Student: A tyrosine on one of the target's helices stands out at this site. The target is the phosphotransferase system EIIB component type 2/3 domain-containing protein from Erysipelotrichaceae, and the binder is a nanobody.

Target sequence: MKKIILLCIHGMSAHLIAQKLQEALPETEIISMGIEQLAINDEISQILLAPQIRYCENELKNTYPNILIQVISMDNYASMDVMGIIEECKI

Starting nanobody: QVQLQESGGGLVQAGGSLRLSCVASGRSVSTDVMVWFRQAPGKERKFVAAIGNGETSYAESVKGRFTISRDNAKNTVHLQMNSLKPEDTAVYYCHSSNLATLEYYWGKGTQVTVSS

Backbone model:
Amino acid sequence: MKKIILLCIHGMSAHLIAQKLQEALPETEIISMGIEQLAINDEISQILLAPQIRYCENELKNTYPNILIQVISMDNYASMDVMGIIEECKI
Amino acid sequence: QVQLQESGGGLVQAGGSLRLSCVASGRSVSTDVMVWFRQAPGKERKFVAAIGNGETSYAESVKGRFTISRDNAKNTVHLQMNSLKPEDTAVYYCHSSNLATLEYYWGKGTQVTVSS
Repeated sequence: MKKIILLCIHGMSAHLIAQKLQEALPETEIISMGIEQLAINDEISQILLAPQIRYCENELKNTYPNILIQVISMDNYASMDVMGIIEECKI
Repeated sequence: QVQLQESGGGLVQAGGSLRLSCVASGRSVSTDVMVWFRQAPGKERKFVAAIGNGETSYAESVKGRFTISRDNAKNTVHLQMNSLKPEDTAVYYCHSSNLATLEYYWGKGTQVTVSS
């Protein structure tokens, strides 16, 4: 089963977005977590970054080269546009 | 363990400039992502600027006015703040994250107050 992390600083909006992504992607496990709780295993195929933590993008790509790292745009994140996020982040 | 100490805050008139410093001790932070956040009274802490391994990122509200830089020889990160506005008033926090070791540290903050 494919596993995707939605990584954020804090906030209820990340949990809501993860819930909506999970509903749209029943064959994929969507896991939301804060940056300071990041845990990586070999089942994680992709990390989606909330726009507030896009500053981590390049260091995460360097540290975890086998994981696809994608930043969610502020527009799609703020509007909770699940289909836009899926298309933008190539899920 | 890392300790972060911010300095350089204070009171400044709108249009003025300040330079914040964040000195790290305990270990080198040269491989960390160093970040400035700010928090106005009663508001959530918000991202301001970050510097990683040669790359920088800025909040839209500060682009063109603020510059983040790092001096690895002194284990220090700076935030040059120009064209300051009253809405820049906040406590500014230094943050370090090492994404390979998953270690994260916060400074205690320095107050910046911009009067009109």

How do they meet?

Tutor: That tyrosine, Tyr55, lies against the binder's Val33, Val35, Phe37, Phe47, Ala50 and Ser57, numbering each chain sequentially. CDR3 reaches the same helix and nearby loops. All structures and binding effects here are computed, not measured.

Student: With the starting design as the reference, what does Tyr104Ser in CDR3 do?

Tutor: Predicted affinity is much lower. The binder's tyrosine lies against target Ile35 and Glu36 and hydrogen-bonds to the Ile35 backbone. Serine is probably too short for either job, though the variant has no reliable structure to inspect.

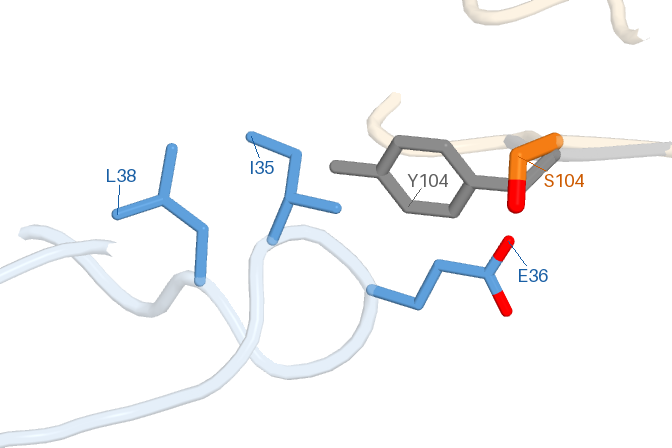
Tyr104Ser overlaid on the earlier pose near Ile35, Glu36 and Leu38, with the old side chain gray, the new one orange and target residues blue. Each close-up shows one of several predicted models, with close polar atoms joined by dashes; only those that persist from model to model count as bonds in the text.

Student: And Leu99Ile, also in CDR3?

Tutor: It is predicted to destabilize the complex. Leucine touches target Cys56, Glu59 and Leu60, with a backbone hydrogen bond to Tyr64. Isoleucine branches closer to the backbone and may fit less well, but its placement is uncertain.

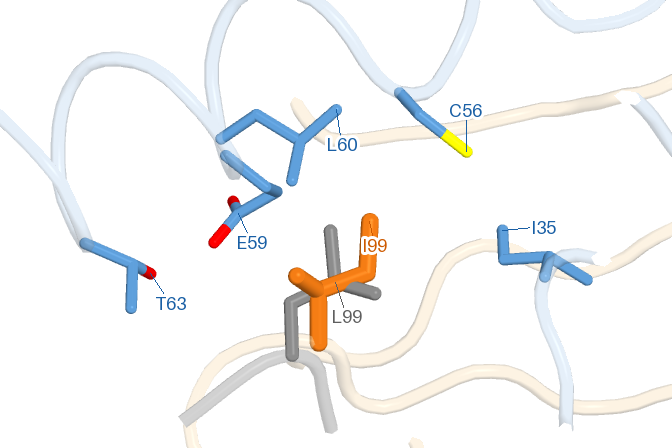
Leu99Ile with target Ile35, Cys56, Glu59, Leu60 and Thr63.

Student: What about Val33Phe/Leu99Phe?

Tutor: The modelled interface improves greatly, and this becomes the reference. In CDR1, Phe33 adds target Cys56 to valine's contacts with Tyr55 and Glu59. Phe99 keeps leucine's contacts and also reaches target Ile35 and Thr63. The extra coverage seems to outweigh losses at the binder's Phe37, Ala50 and Asn53, although this variant cannot divide the credit between the replacements.

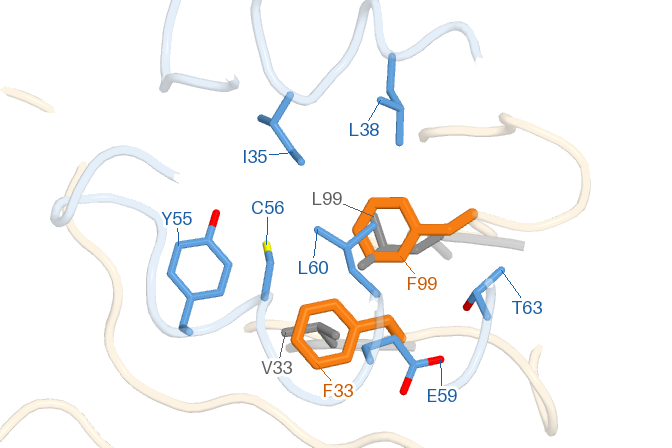
Val33Phe/Leu99Phe among target Ile35, Tyr55, Cys56, Glu59, Leu60 and Thr63.

Student: How does Tyr104Phe fare?

Tutor: It is predicted to bind more weakly. In this reference Tyr104 contacts only target Glu36, while phenylalanine also meets Ile35 and Leu38. Elsewhere the binder gains contacts with target Ile9 and Ser13 but loses some with Cys56, Asn58 and Thr63. That mixed exchange does not clearly explain the result.

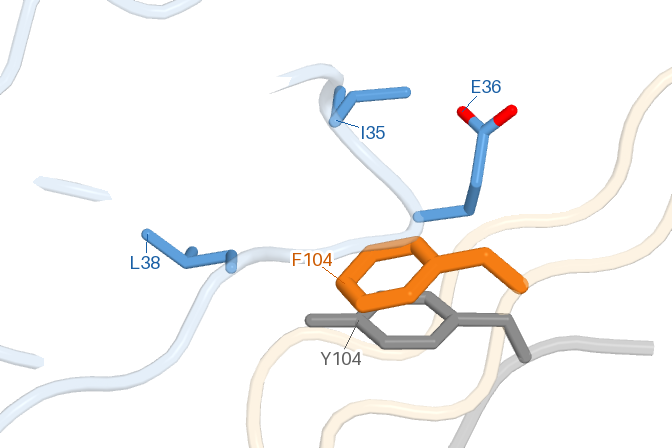
Tyr104Phe beside target Ile35, Glu36 and Leu38.

Student: Suppose we make Phe99Leu, keeping Phe33?

Tutor: Predicted affinity falls sharply, and no dependable binding mode emerges. Since only position 99 changes, this supports a real contribution from its ring, which spans target Ile35, Cys56, Glu59, Leu60 and Thr63.

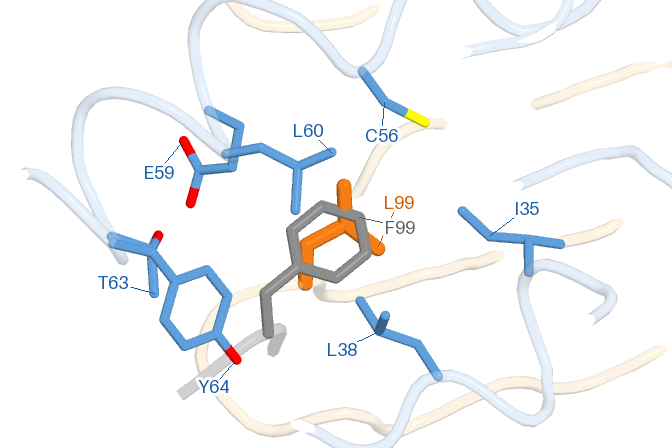
Phe99Leu with target Ile35, Cys56, Glu59, Leu60, Thr63 and Tyr64.

Student: And Phe33Leu?

Tutor: That is predicted to stabilize the complex, so the reference now carries Leu33 and Phe99. Leucine meets the same target Tyr55, Cys56 and Glu59. Hydrogen bonds return between the binder's Asn53 backbone and target Glu59, and between Tyr104 and the target's Ile35 backbone, while binder Glu55 settles against target Asn58. The smaller side chain may let its neighbours sit better.

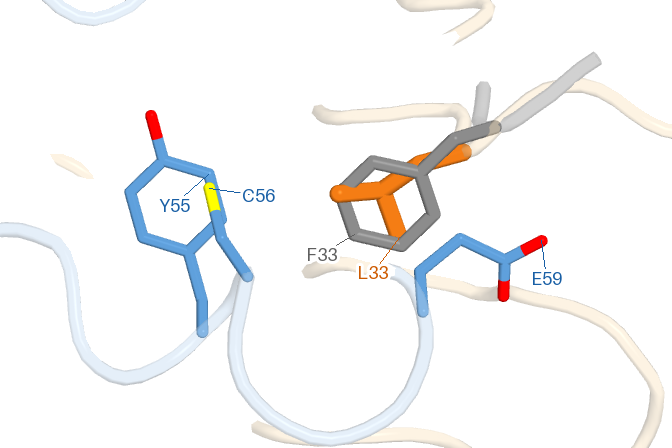
Phe33Leu against target Tyr55, Cys56 and Glu59.

Student: What happens with Phe99Leu/Tyr104Asn?

Tutor: The modelled interface deteriorates severely. Leu99 retains target Glu59, Leu60 and Tyr64 but gives up Ile35, Cys56 and Thr63. Asn104 touches target Glu36 without bonding to the Ile35 backbone, and binder His95 loses its hydrogen bond to Glu36. Both smaller side chains may contribute.

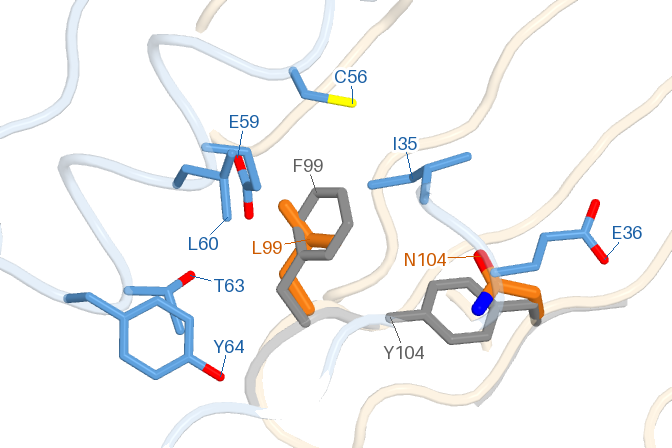
Phe99Leu/Tyr104Asn near target Ile35, Glu36, Cys56, Glu59, Leu60 and Thr63.

Student: What does His95Tyr do in CDR3?

Tutor: Predicted affinity is lower. Tyrosine keeps the hydrogen bond to target Glu36 and also rests against that residue, so the contacts do not account for the drop.

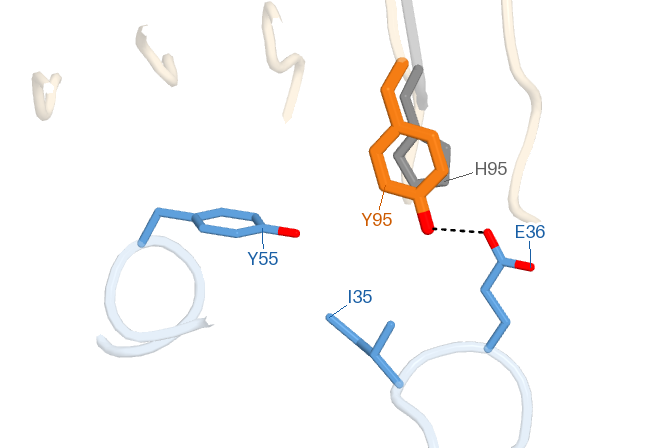
His95Tyr with target Ile35, Glu36 and Tyr55.

Student: And Phe99Met?

Tutor: This variant is predicted to bind more weakly. Methionine reaches the same target residues as phenylalanine and keeps the backbone bond to Tyr64. A flexible chain may fill that largely nonpolar patch less snugly than a rigid ring.

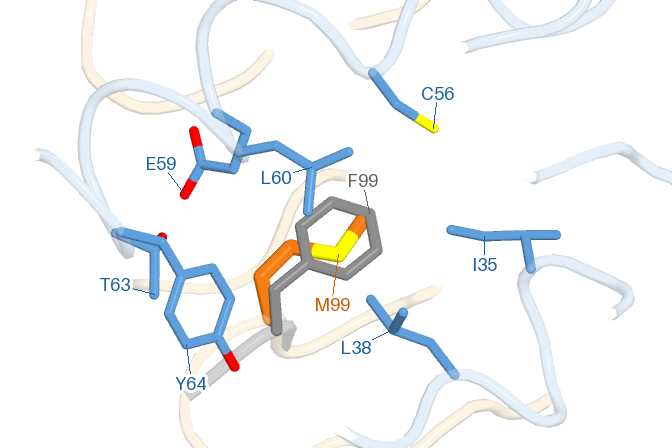
Phe99Met among target Ile35, Cys56, Glu59, Leu60, Thr63 and Tyr64.

Student: How about Phe99Tyr/Tyr104Glu?

Tutor: The pair is predicted to destabilize the complex strongly, leaving no trustworthy arrangement. A hydroxyl at 99 may be awkward near target Ile35 and Leu60, and Glu104 could repel target Glu36, but the effects cannot be separated.

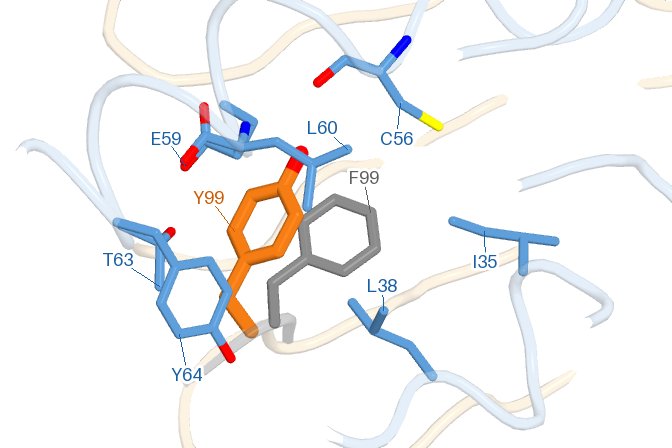
Phe99Tyr overlaid on the earlier pose near target Ile35, Cys56, Glu59, Leu60 and Thr63.

Student: What comes of Asn53Met/Tyr104Leu?

Tutor: The modelled interface deteriorates. In CDR2, Met53 only grazes target Glu59, without the former backbone hydrogen bond. Leu104 touches target Ile35 and Glu36 but cannot replace tyrosine's hydrogen bond. Phe99 picks up target Leu38, apparently too little to compensate.

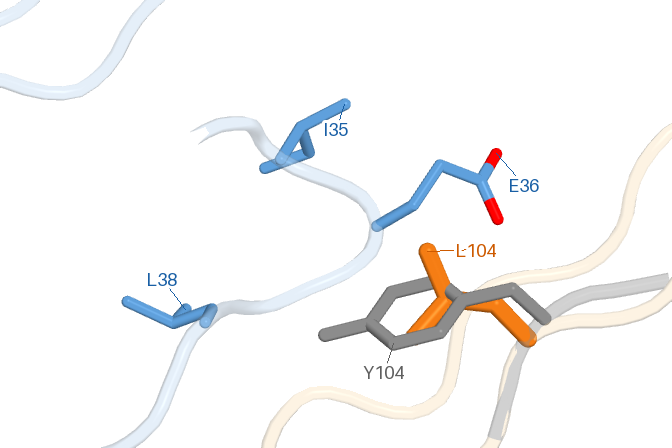
Tyr104Leu beside target Ile35, Glu36 and Leu38.

Student: And Phe99Arg/Tyr104Phe?

Tutor: Predicted affinity is far lower, and the docking is too uncertain to read. Arginine might seem suited to target Glu59, but it brings charge to the patch around Ile35 and Leu60. Phe104 also lacks the hydroxyl for bonding to Ile35, so either replacement could matter.

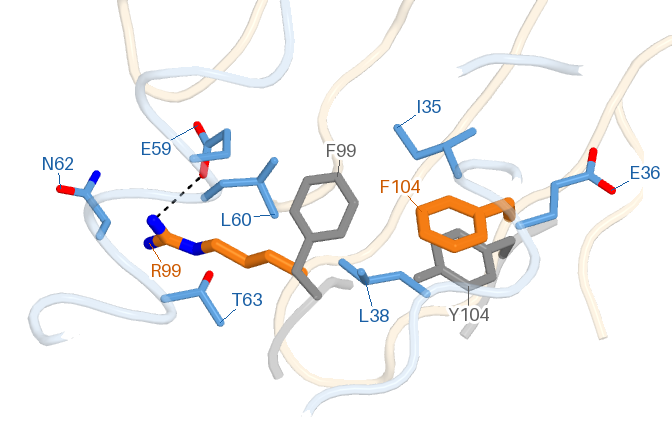
Phe99Arg/Tyr104Phe with target Ile35, Glu36, Leu38, Glu59, Leu60 and Thr63.

Student: What about Glu55His in the binder's CDR2?

Tutor: Predicted affinity is about the same, and the reference stays. Histidine still rests against target Asn58 without glutamate's hydrogen bond, suggesting that this bond adds little.

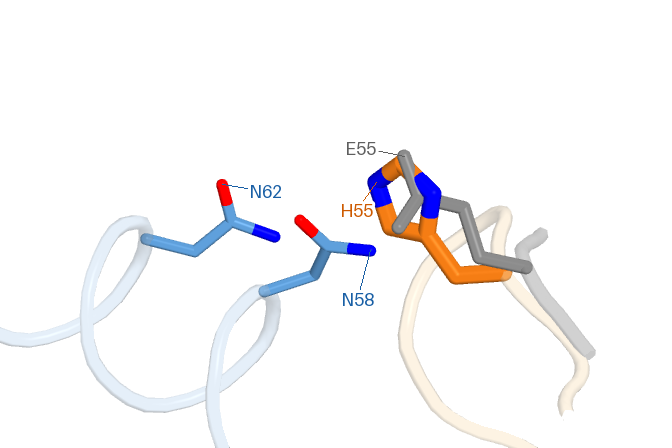
Glu55His near target Asn58 and Asn62.

Student: How does Leu33Ile/Tyr104His do?

Tutor: It is predicted to bind much more weakly. Ile33 keeps target Tyr55 and Glu59 but loses Cys56. His104 preserves the bond to the target's Ile35 backbone, yet the nanobody shifts, losing the Asn53 and His95 hydrogen bonds and Glu55's snug fit against target Asn58. Keeping a local bond apparently does not guarantee the overall fit, and neither replacement can be blamed alone.

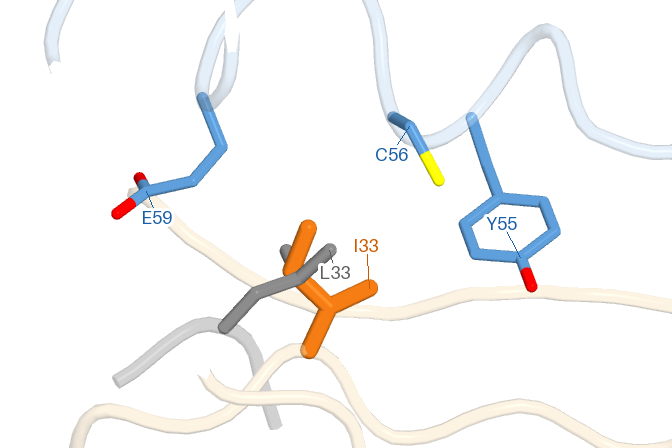
Leu33Ile against target Tyr55, Cys56 and Glu59.

Student: And Ser57Glu in CDR2?

Tutor: The modelled interface is about as good as before, so serine stays. It only brushes target Tyr55 in the reference, and glutamate's fuller contact brings no evident gain.

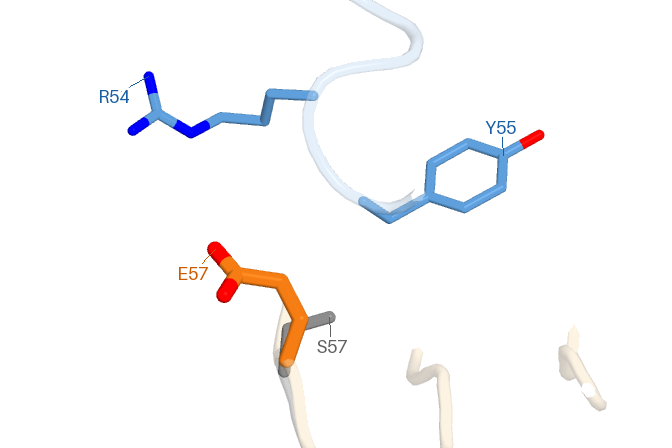
Ser57Glu beside target Arg54 and Tyr55.

Student: What does Tyr104Gly do?

Tutor: It is predicted to destabilize the complex greatly, with no convincing placement. Glycine has no side chain to cover target Glu36 or reach the Ile35 backbone, and it may also loosen CDR3.

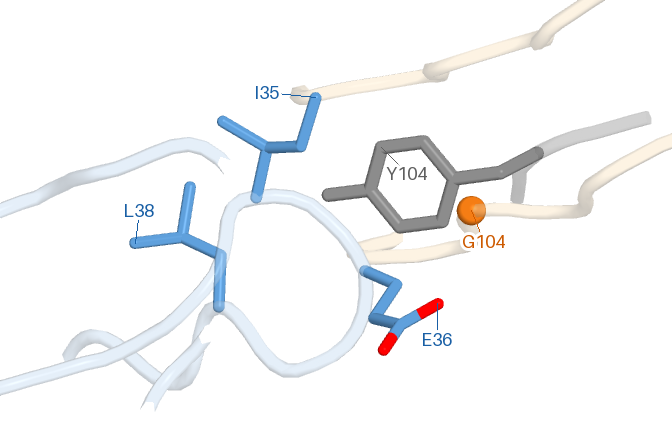
Tyr104Gly with target Ile35, Glu36 and Leu38.

Student: What about Gly52Ser/Leu102Lys?

Tutor: Predicted affinity drops. In CDR2, Ser52 hydrogen-bonds to target Glu59, which glycine only skims. In CDR3, however, Lys102 makes just glancing contact with target Leu38 and Ala39, where leucine sits firmly against Leu38. The Asn53 and Tyr104 hydrogen bonds also go, and Glu55 lies less closely against target Asn58. The losses seem to outweigh the new bond.

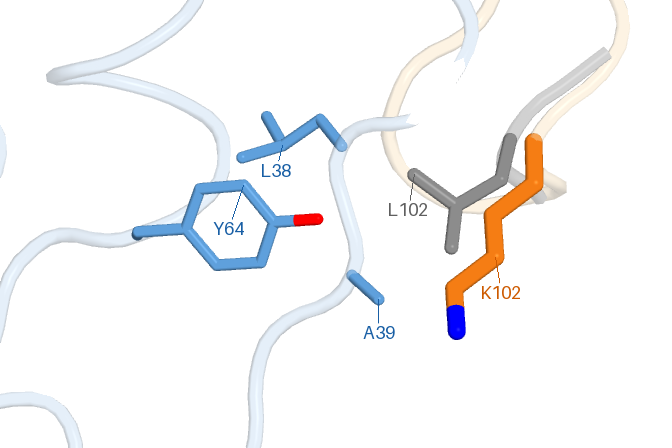
Leu102Lys near target Leu38, Ala39 and Tyr64.

Student: And His95Arg?

Tutor: It is predicted to bind more weakly, even though a salt bridge replaces the hydrogen bond to target Glu36. The contacts leave this unexplained. Since tyrosine also falls short, the position may prefer histidine's compact size.

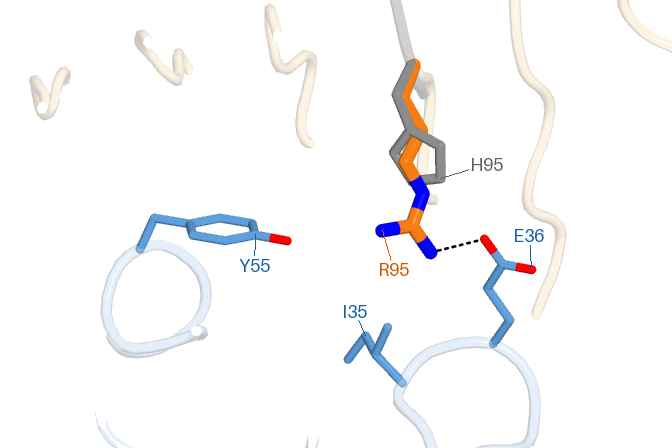
His95Arg with target Ile35, Glu36 and Tyr55.

Student: Which design comes out best overall?

Tutor: The one carrying Val33Leu/Leu99Phe. Its predicted affinity is much higher than at the start, although the modelled interface is only moderately certain.

Final nanobody: QVQLQESGGGLVQAGGSLRLSCVASGRSVSTDLMVWFRQAPGKERKFVAAIGNGETSYAESVKGRFTISRDNAKNTVHLQMNSLKPEDTAVYYCHSSNFATLEYYWGKGTQVTVSS

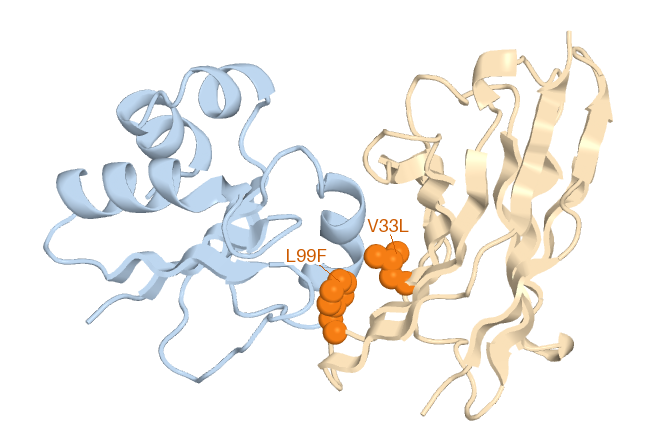
The final complex, with the target pale blue, the binder pale orange and the side chains that differ from the start as orange spheres.

Student: So what does this target want from a binder?

Tutor: The predictions favor a nonpolar cradle for target Tyr55, made by the binder's Leu33, Val35, Phe37, Phe47 and Ala50, with leucine preferred to phenylalanine at 33. They favor phenylalanine at binder position 99, spanning target Ile35 and the helix from Cys56 to Thr63, and tyrosine at 104, covering target Glu36 and bonding to the Ile35 backbone.

The favored design also keeps His95 and Trp106 hydrogen-bonded to target Glu36, Leu102 against target Leu38, and the Asn53 backbone bonded to target Glu59. Binder positions 55 and 57 tolerate the replacements tried. The predictions argue against shrinking 104, swapping the ring at 99 for an aliphatic chain, or enlarging 95, even to gain a salt bridge.